The target is the antibiotic biosynthesis monooxygenase from Microbulbifer.

Target sequence: MIYVLIEREIALDLESTYEEAARRLLTNAYQTTGFVDGHTYTEMGNPLRRFTMSRWKSILHWQHWYDSEERRDQMAQLAPMLAHEEKITILEDASTVASGQPRPASVVTG

Starting antibody Fv, numbered sequentially along each chain: VH: QVQLVQSGAEVKKPGSSVKVSCKASGYTFTKYRIHWVRQAPGQGLEWIGVIGVGLDVAAYNQKFKGRATITADKSTSTAYMELSSLRSEDTAVYYCARLDPSASVLTEEDFVWGQGTLVTVSS VL: QIQLTQSPSSLSASVGDRVTITCSASSSVWSVYWYQQKPGKAPKAWIYKTSNLLSGVPSRFSGSGSGTDYTLTISSLQPEDFATYYCQQFSSKPYTFGGGTKVEIK

The two are predicted to dock like this:
Amino acid sequence: MIYVLIEREIALDLESTYEEAARRLLTNAYQTTGFVDGHTYTEMGNPLRRFTMSRWKSILHWQHWYDSEERRDQMAQLAPMLAHEEKITILEDASTVASGQPRPASVVTG
Amino acid sequence: QVQLVQSGAEVKKPGSSVKVSCKASGYTFTKYRIHWVRQAPGQGLEWIGVIGVGLDVAAYNQKFKGRATITADKSTSTAYMELSSLRSEDTAVYYCARLDPSASVLTEEDFVWGQGTLVTVSS
Amino acid sequence: QIQLTQSPSSLSASVGDRVTITCSASSSVWSVYWYQQKPGKAPKAWIYKTSNLLSGVPSRFSGSGSGTDYTLTISSLQPEDFATYYCQQFSSKPYTFGGGTKVEIK
């Protein structure tokens, strides 16, 4: 079980267009093998900052979705609405980490 | 084979506008974005903006805000960049490019450039 | 906006030399992308996401770095490597390029 934190910053005046496109992206992720659940948040006091936390059965399921033609298509449409490239952080439960083995947490950032 | 073919060279007077076209082929035009980049003679590369063709959403380098307009015609698979209020410093080769850094593993098809369009602005 | 400063702006080197080009960002970026440009031609993608060679790029090329400091290295310069090399970032709009490094063969 892994967790994927995605941070985005929406460009001014594109919030409603972003929400429509982001909802479509999340809907497609729900139908993907290995997706468990997900939820989207805003930063209090900064509604242009958006956070999505999702759970995936494995890193391989996430990588398959991340590299899928469907996600790449939807990101090609979403990326113009962002001030920055999205930040992706791959997380695991701290209790599952064996001592001394590094994990490449930033491997799937675009 | 992904290919971007641009319109021919143009000579313009200061204060006028230019519209450069970029015809895409070899892929589904609406699934990708098109970037515009320019290069003044003997100078480096400067990013102008990008359009997500499917949702028709453009974003711009603030340097060109109010002067550049990026559009796409889905029926002809053609992107356009229009630059208004031209000055002599706008003399450059203008490129369209399909640049898609969104996957873990990328290929040469994710970084396709048009041949460039020379725009000369002179009095 | 993120400025990318390339160093040196130009260099001359002999065939077989090790060449190193730097790309320094004014603030942290996720990765950089390297392009090779020959005179009269469009830029050609060379290295993506800091260290990954595109197909057909000779193994004498390598990229490395993180945060603000990135390098492109040619381990043994060849005559066909005469070109200008640009770095680019996709972390923040505008998606800026470095100023370029012209590599000349002696």

All structures and effects on binding here are computed predictions, not measurements.

## Step 1: CDR-H1

Heavy-chain R33A shortens an arginine that rests against target A76. For this mutation, predicted binding is much higher, and the variant becomes the reference, the best design so far. The alanine only grazes A76, and the backbone hydrogen bond from heavy-chain S102 moves from target Y66 to R71. Losing bulk may let the loops settle differently, though the contacts alone don't explain so large a gain.

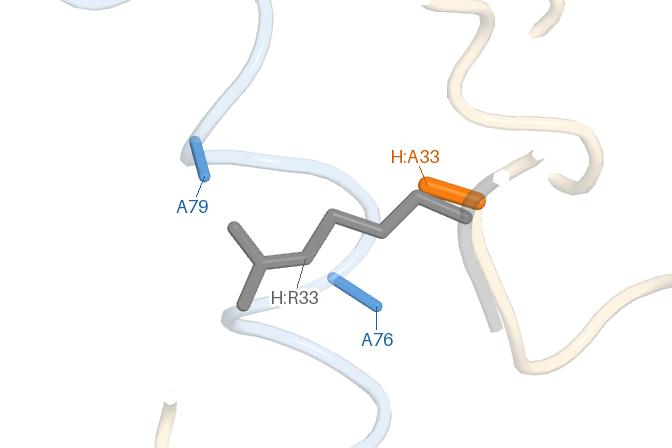
Heavy-chain R33A beside target A76 and A79, with the old side chain gray, the new one orange and target residues blue. Only one of the repeated predictions is pictured each time, with dashes for its possible hydrogen bonds; a bond that most other predictions lack is treated as absent in the text.

## Step 2: CDR-H2, H3 and L1

Heavy-chain G52S + S104T + light-chain W30Y changes a glycine skimming target A76, Q77 and P80, a serine hydrogen-bonded to target D67, and a tryptophan against target E85, K87 and G110. Predicted affinity falls far below that of the reference. No reliable bound structure emerges, so the cause is unclear.

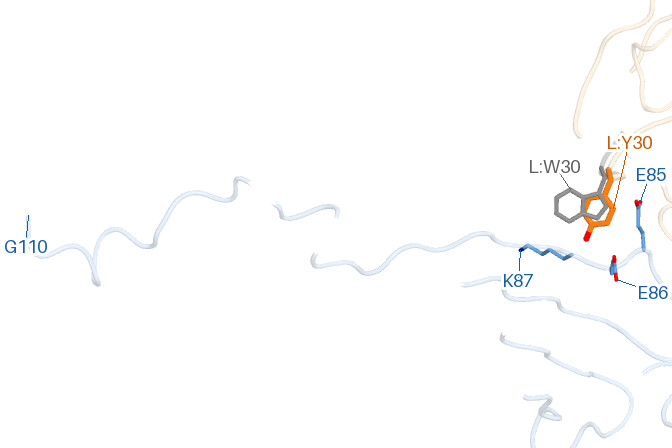
Light-chain W30Y with target E85, E86, K87 and G110.

## Step 3: CDR-L3

Light-chain Y95F removes the hydroxyl from a tyrosine that just reaches target A79. This sharply weakens predicted affinity. The phenylalanine makes no lasting contact, and two backbone hydrogen bonds disappear: heavy-chain V53 to target Q77, and light-chain K93 to target A83. The hydroxyl may help position the surrounding loops.

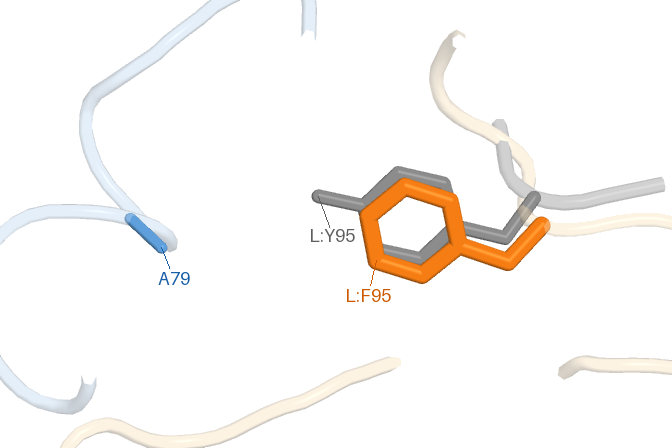
Light-chain Y95F beside target A79.

## Step 4: the heavy-chain loops

Heavy-chain A33R + G52D + S102T replaces two small residues near target A76 and the serine bonded to target R71. Relative to the reference, this is expected to be very detrimental to binding, and the complex cannot be placed confidently. Undoing step 1 plausibly contributes.

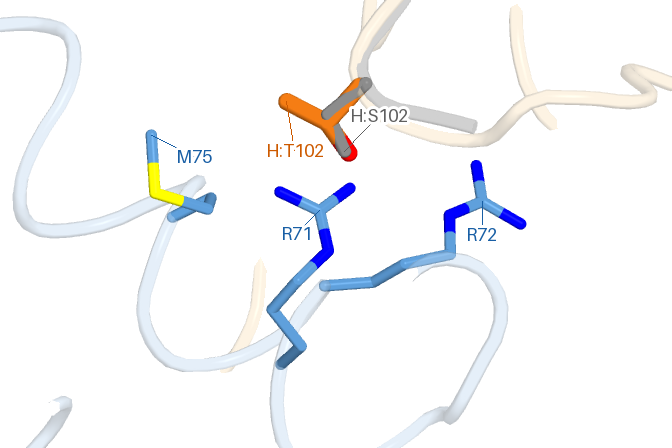
Heavy-chain S102T, laid onto the reference pose, with target R71, R72 and M75.

## Step 5: CDR-L3

Light-chain K93F replaces a lysine that lies against target P80 and hydrogen-bonds to the target backbone at A79, L82 and A83. Modelled binding is much lower, with no dependable pose. A phenyl ring cannot donate hydrogen bonds to backbone carbonyls as lysine can, which probably explains the loss.

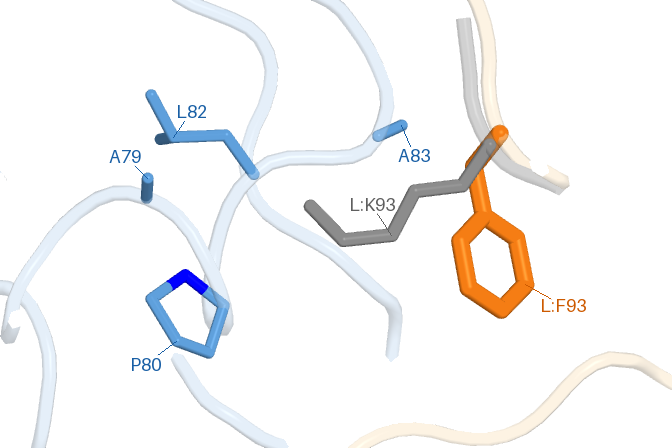
Light-chain K93F, laid onto the reference pose, with target A79, P80, L82 and A83.

## Step 6: CDR-H1, H2 and L3

Heavy-chain A33T + G54Q + light-chain S91Q alters the alanine near target A76 and two residues making backbone hydrogen bonds, to target Q77 and E85 respectively. Predicted affinity exceeds that of the reference, and all three mutations carry forward.

Both bonds survive, while heavy-chain T33 packs against target A76 and P80, and heavy-chain Q54 against Q77. Light-chain W30 also reaches target E86. The added packing may outweigh the loss of heavy-chain V53's bond to Q77.

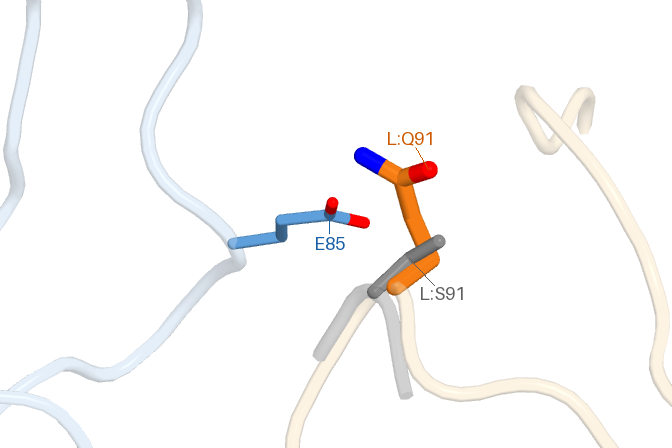
Light-chain S91Q beside target E85.

## Step 7: CDR-H1 and H3

Heavy-chain T33R + S102D + D110R changes the threonine on target A76 and P80, the serine bonded to target R71, and an aspartate salt-bridged to target R72. This leaves predicted affinity about as it is, so the reference stays.

Heavy-chain R33 covers target A76, A79 and P80, and heavy-chain D102 gains a salt bridge to R71 and a hydrogen bond to target Y66. Heavy-chain R110, however, puts positive charge beside R72. Gains and penalties may cancel.

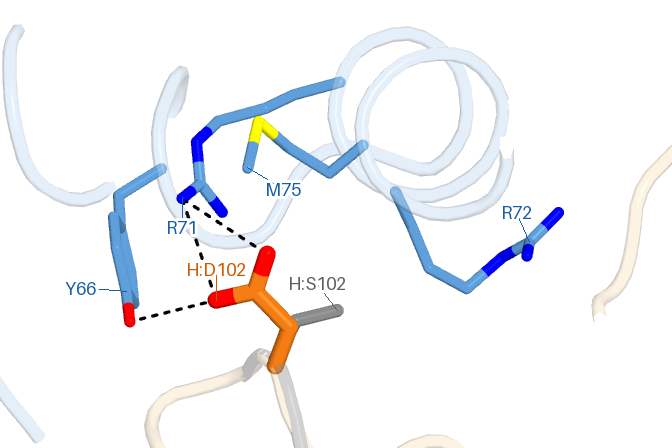
Heavy-chain S102D with target Y66, R71, R72 and M75.

## Step 8: CDR-H1, H2 and L1

Heavy-chain T33A + Q54G + light-chain W30R reverts the side chains touching target A76, P80 and Q77, and replaces the tryptophan lying across target E85, E86 and K87. The set is expected to benefit binding and becomes the reference.

Light-chain R30 salt-bridges to E85, hydrogen-bonds to the E86 backbone and still contacts K87. Heavy-chain V53 regains its Q77 bond, and heavy-chain L55 reaches target A21. Charge pairing is a plausible reason, though the reversions may share the credit.

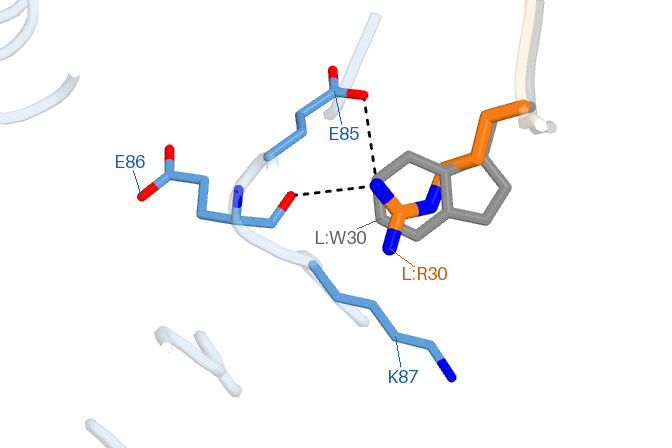
Light-chain W30R with target E85, E86 and K87.

## Step 9: CDR-H2

Heavy-chain V50A trims a valine that sits on target P80. For this mutation, computed binding is lower. The alanine has no stable contact, and although heavy-chain A59 now meets P80, packing on target A21 and K87 is lost. Valine's extra carbons probably help seat the proline ring.

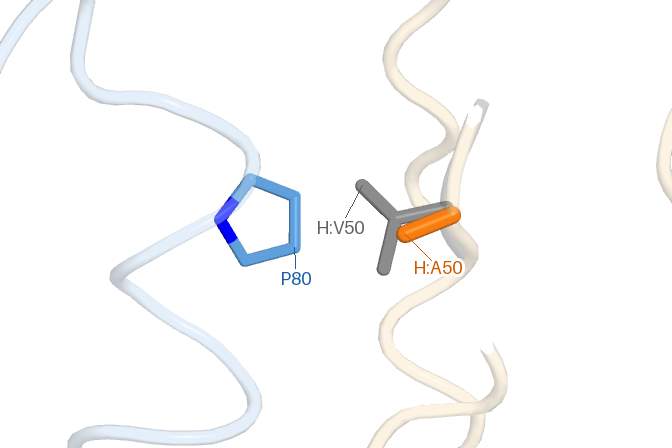
Heavy-chain V50A beside target P80.

## Step 10: CDR-H2

Heavy-chain G52I + G54K + V57E replaces both glycines next to target Q77 and a valine touching target M81. Predicted affinity trails the reference badly, and the binding geometry is unresolved. Crowding at the helix or a charge beside the methionine could be responsible.

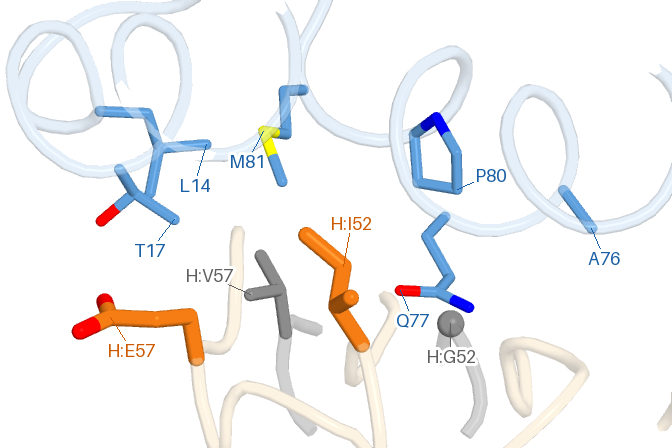
Heavy-chain G52I + V57E with target L14, T17, A76, Q77, P80 and M81.

## Step 11: CDR-H2, H3 and L2

Heavy-chain G52Y + D110E + light-chain K49L changes the glycine near target A76, Q77 and P80, an aspartate paired with target R72, and a lysine without a consistent contact. This greatly weakens predicted affinity and gives no trustworthy pose. Since glutamate keeps the charge, the bulky tyrosine is the leading suspect, though it isn't tested alone.

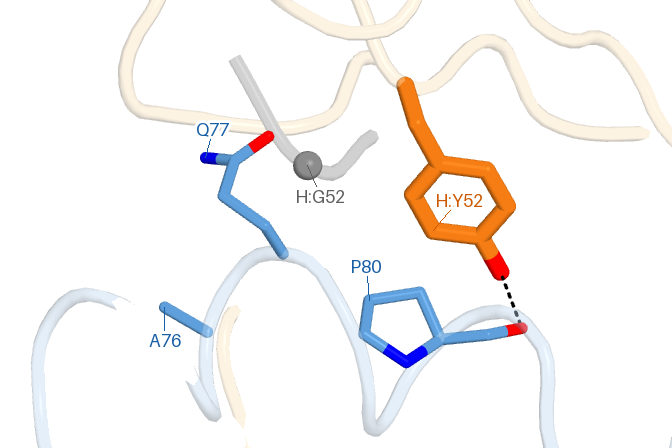
Heavy-chain G52Y with target A76, Q77 and P80.

## Step 12: CDR-H1, H2 and L1

Heavy-chain Y32M + V50S + light-chain R30I replaces a tyrosine brushing target A76 and Q77, the valine on target P80, and the arginine paired with target E85. The combination is expected to be strongly detrimental to binding. The methionine makes only glancing contacts, and neither serine nor isoleucine holds the target. Losing the valine's packing and the salt bridge together likely matters.

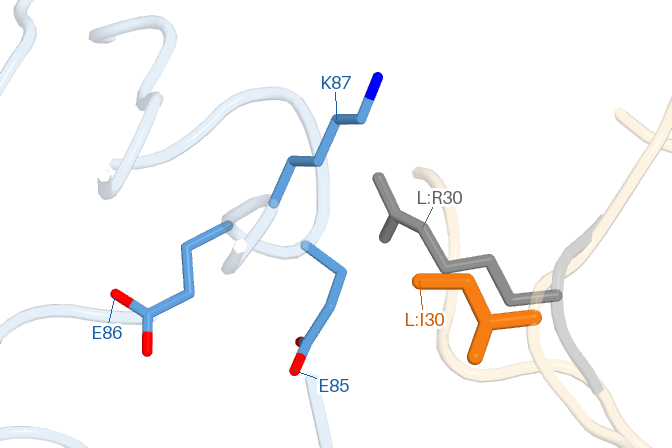
Light-chain R30I with target E85, E86 and K87.

## Step 13: CDR-H2 and H3

Heavy-chain L55D + D100G + S104M changes the leucine on target A21 and Q77, an aspartate salt-bridged to target R72, and the serine bonded to target D67. Predicted binding is far lower. There is no reliable structure to inspect, but each mutation removes chemistry suited to its partner: a nonpolar surface, a negative charge and a hydroxyl.

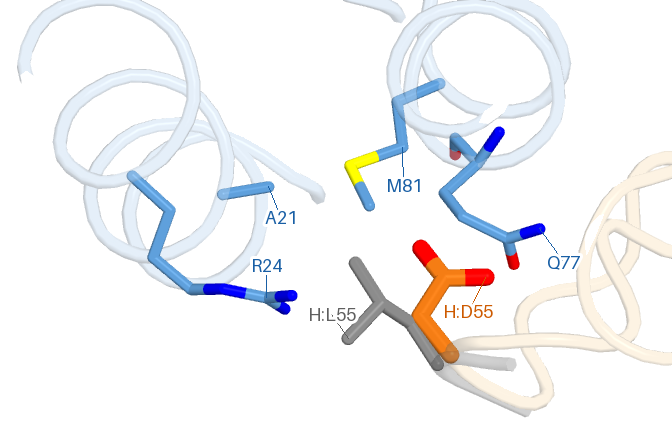
Heavy-chain L55D, laid onto the reference pose, with target A21, R24, Q77 and M81.

## Step 14: CDR-H3, L1 and L3

Heavy-chain S102T + light-chain R30Y + Q91S alters the serine bonded to target R71 and two partners of target E85. Computed affinity falls far short of the reference. The threonine and new serine keep their backbone bonds, and the threonine adds contact with target M75, but the tyrosine merely rests on E85. The missing salt bridge may contribute, alongside lost CDR-H2 contacts with target A21, Q77 and P80.

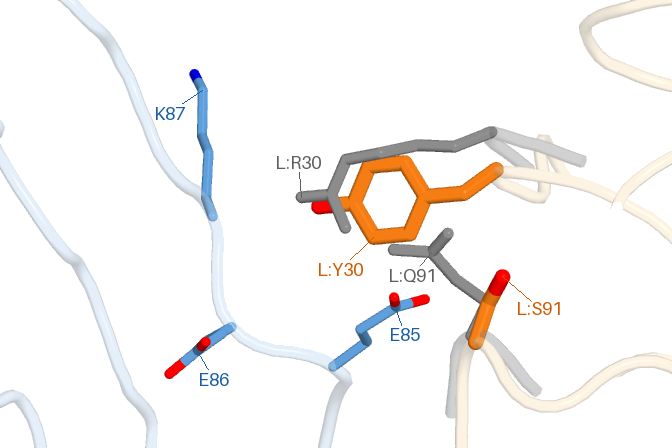
Light-chain R30Y + Q91S with target E85, E86 and K87.

## Step 15: CDR-H3, L1 and L3

Heavy-chain S104T + light-chain R30Y + K93F replaces the polar partners of target D67, E85 and the backbone around P80. This severely weakens predicted affinity and leaves the pose uncertain. K93F does as much alone in step 5, so little can be learned about the other two.

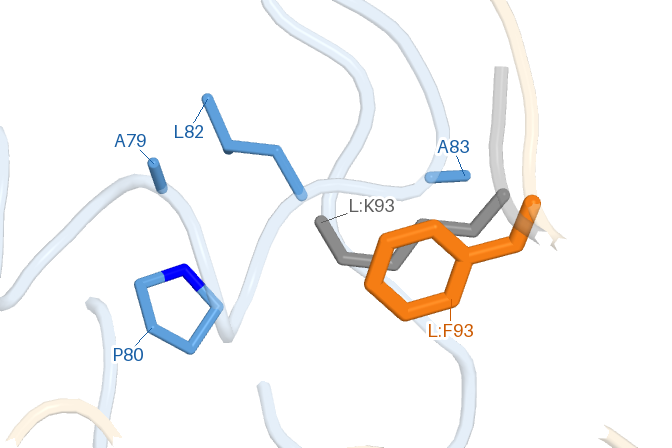
Light-chain K93F, laid onto the reference pose, with target A79, P80, L82 and A83.

## Step 16: CDR-H2

Heavy-chain L55Y enlarges the leucine lying against target A21 and Q77. It is expected to be detrimental to binding. The tyrosine additionally touches target T17, E20 and M81 and hydrogen-bonds to target R24. However, heavy-chain positions 30, 53 and 55 lose their backbone bonds to Q77, and heavy-chain V50 leaves target P80. The ring seems to gain its contacts by displacing its neighbors.

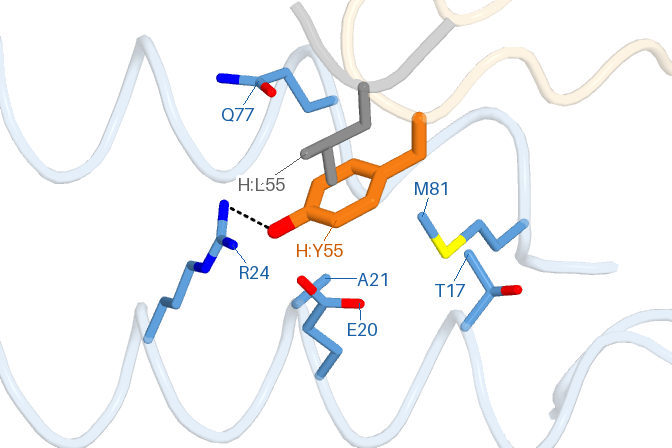
Heavy-chain L55Y with target T17, E20, A21, R24, Q77 and M81.

## Step 17: CDR-H1 and H2

Heavy-chain T30S + G52A + G54A changes three residues around target Q77, the first and last bonded to it through the backbone. For this set, modelled binding is much lower. Both alanines pack against Q77, while heavy-chain L55 loses its Q77 bond and shifts from target A21 to M81. Even added methyl groups may be enough to displace this loop.

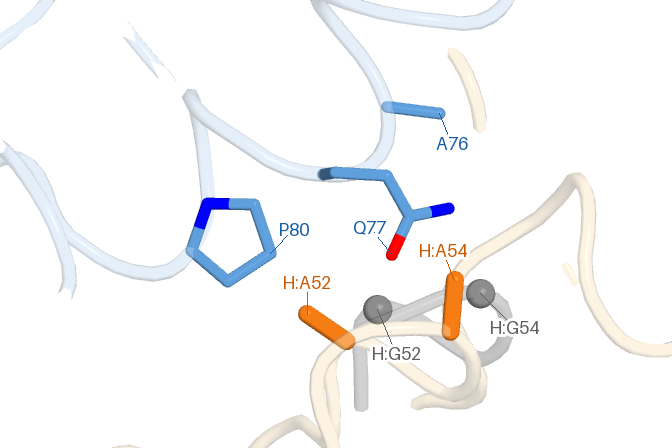
Heavy-chain G52A + G54A with target A76, Q77 and P80.

## Step 18: CDR-H1, H3 and L3

Heavy-chain T30A + S102G + light-chain Q91I replaces residues making backbone bonds to target Q77, R71 and E85, respectively. Predicted affinity trails the reference by a wide margin. The R71 and E85 bonds persist, but heavy-chain positions 30 and 53 release Q77, and heavy-chain R98 approaches the like-charged target R72. Altered loop shape could explain this, with no single mutation clearly responsible.

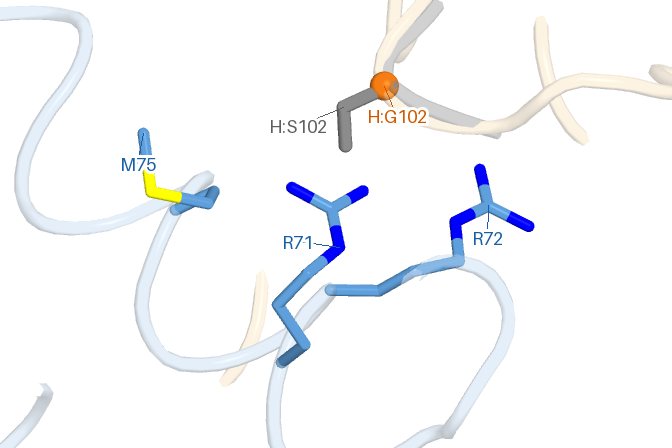
Heavy-chain S102G with target R71, R72 and M75.

## What the predictions favor

The best design comes from step 8. It carries heavy-chain R33A + light-chain W30R + S91Q, has a confidently modelled interface, and is predicted to bind far better than the start.

Final sequence: VH: QVQLVQSGAEVKKPGSSVKVSCKASGYTFTKYAIHWVRQAPGQGLEWIGVIGVGLDVAAYNQKFKGRATITADKSTSTAYMELSSLRSEDTAVYYCARLDPSASVLTEEDFVWGQGTLVTVSS VL: QIQLTQSPSSLSASVGDRVTITCSASSSVRSVYWYQQKPGKAPKAWIYKTSNLLSGVPSRFSGSGSGTDYTLTISSLQPEDFATYYCQQFQSKPYTFGGGTKVEIK

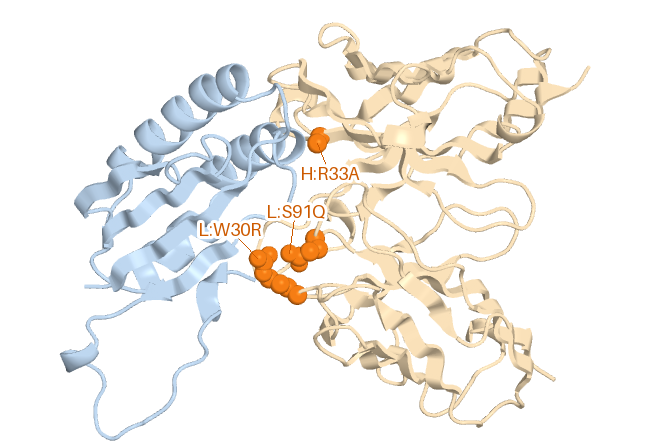
The final complex, with the target pale blue, the binder pale orange and side chains that differ from the start as orange spheres.

Around target Q77, the predictions favor a close fit, with backbone hydrogen bonds from heavy-chain T30, V53, G54 and L55. Medium-sized nonpolar side chains at heavy-chain V50, L55 and V57 cover target P80, A21 and M81. Heavy-chain position 33 does well with alanine or threonine, and 52 is safest as glycine: every variant replacing it fares much worse, though always with other mutations present.

The polar surfaces favor complementary partners. Heavy-chain D100 and D110 pair with target R72, and heavy-chain S104 hydrogen-bonds to target D67. Light-chain R30 pairs with target E85, while light-chain Q91, S92 and K93 hydrogen-bond along the target from A79 to E85.

The predictions argue against an aromatic at light-chain 93, removing the light-chain Y95 hydroxyl, shrinking heavy-chain V50 or enlarging heavy-chain L55. Extra contacts are unlikely to pay if they cost several of the backbone bonds to target Q77.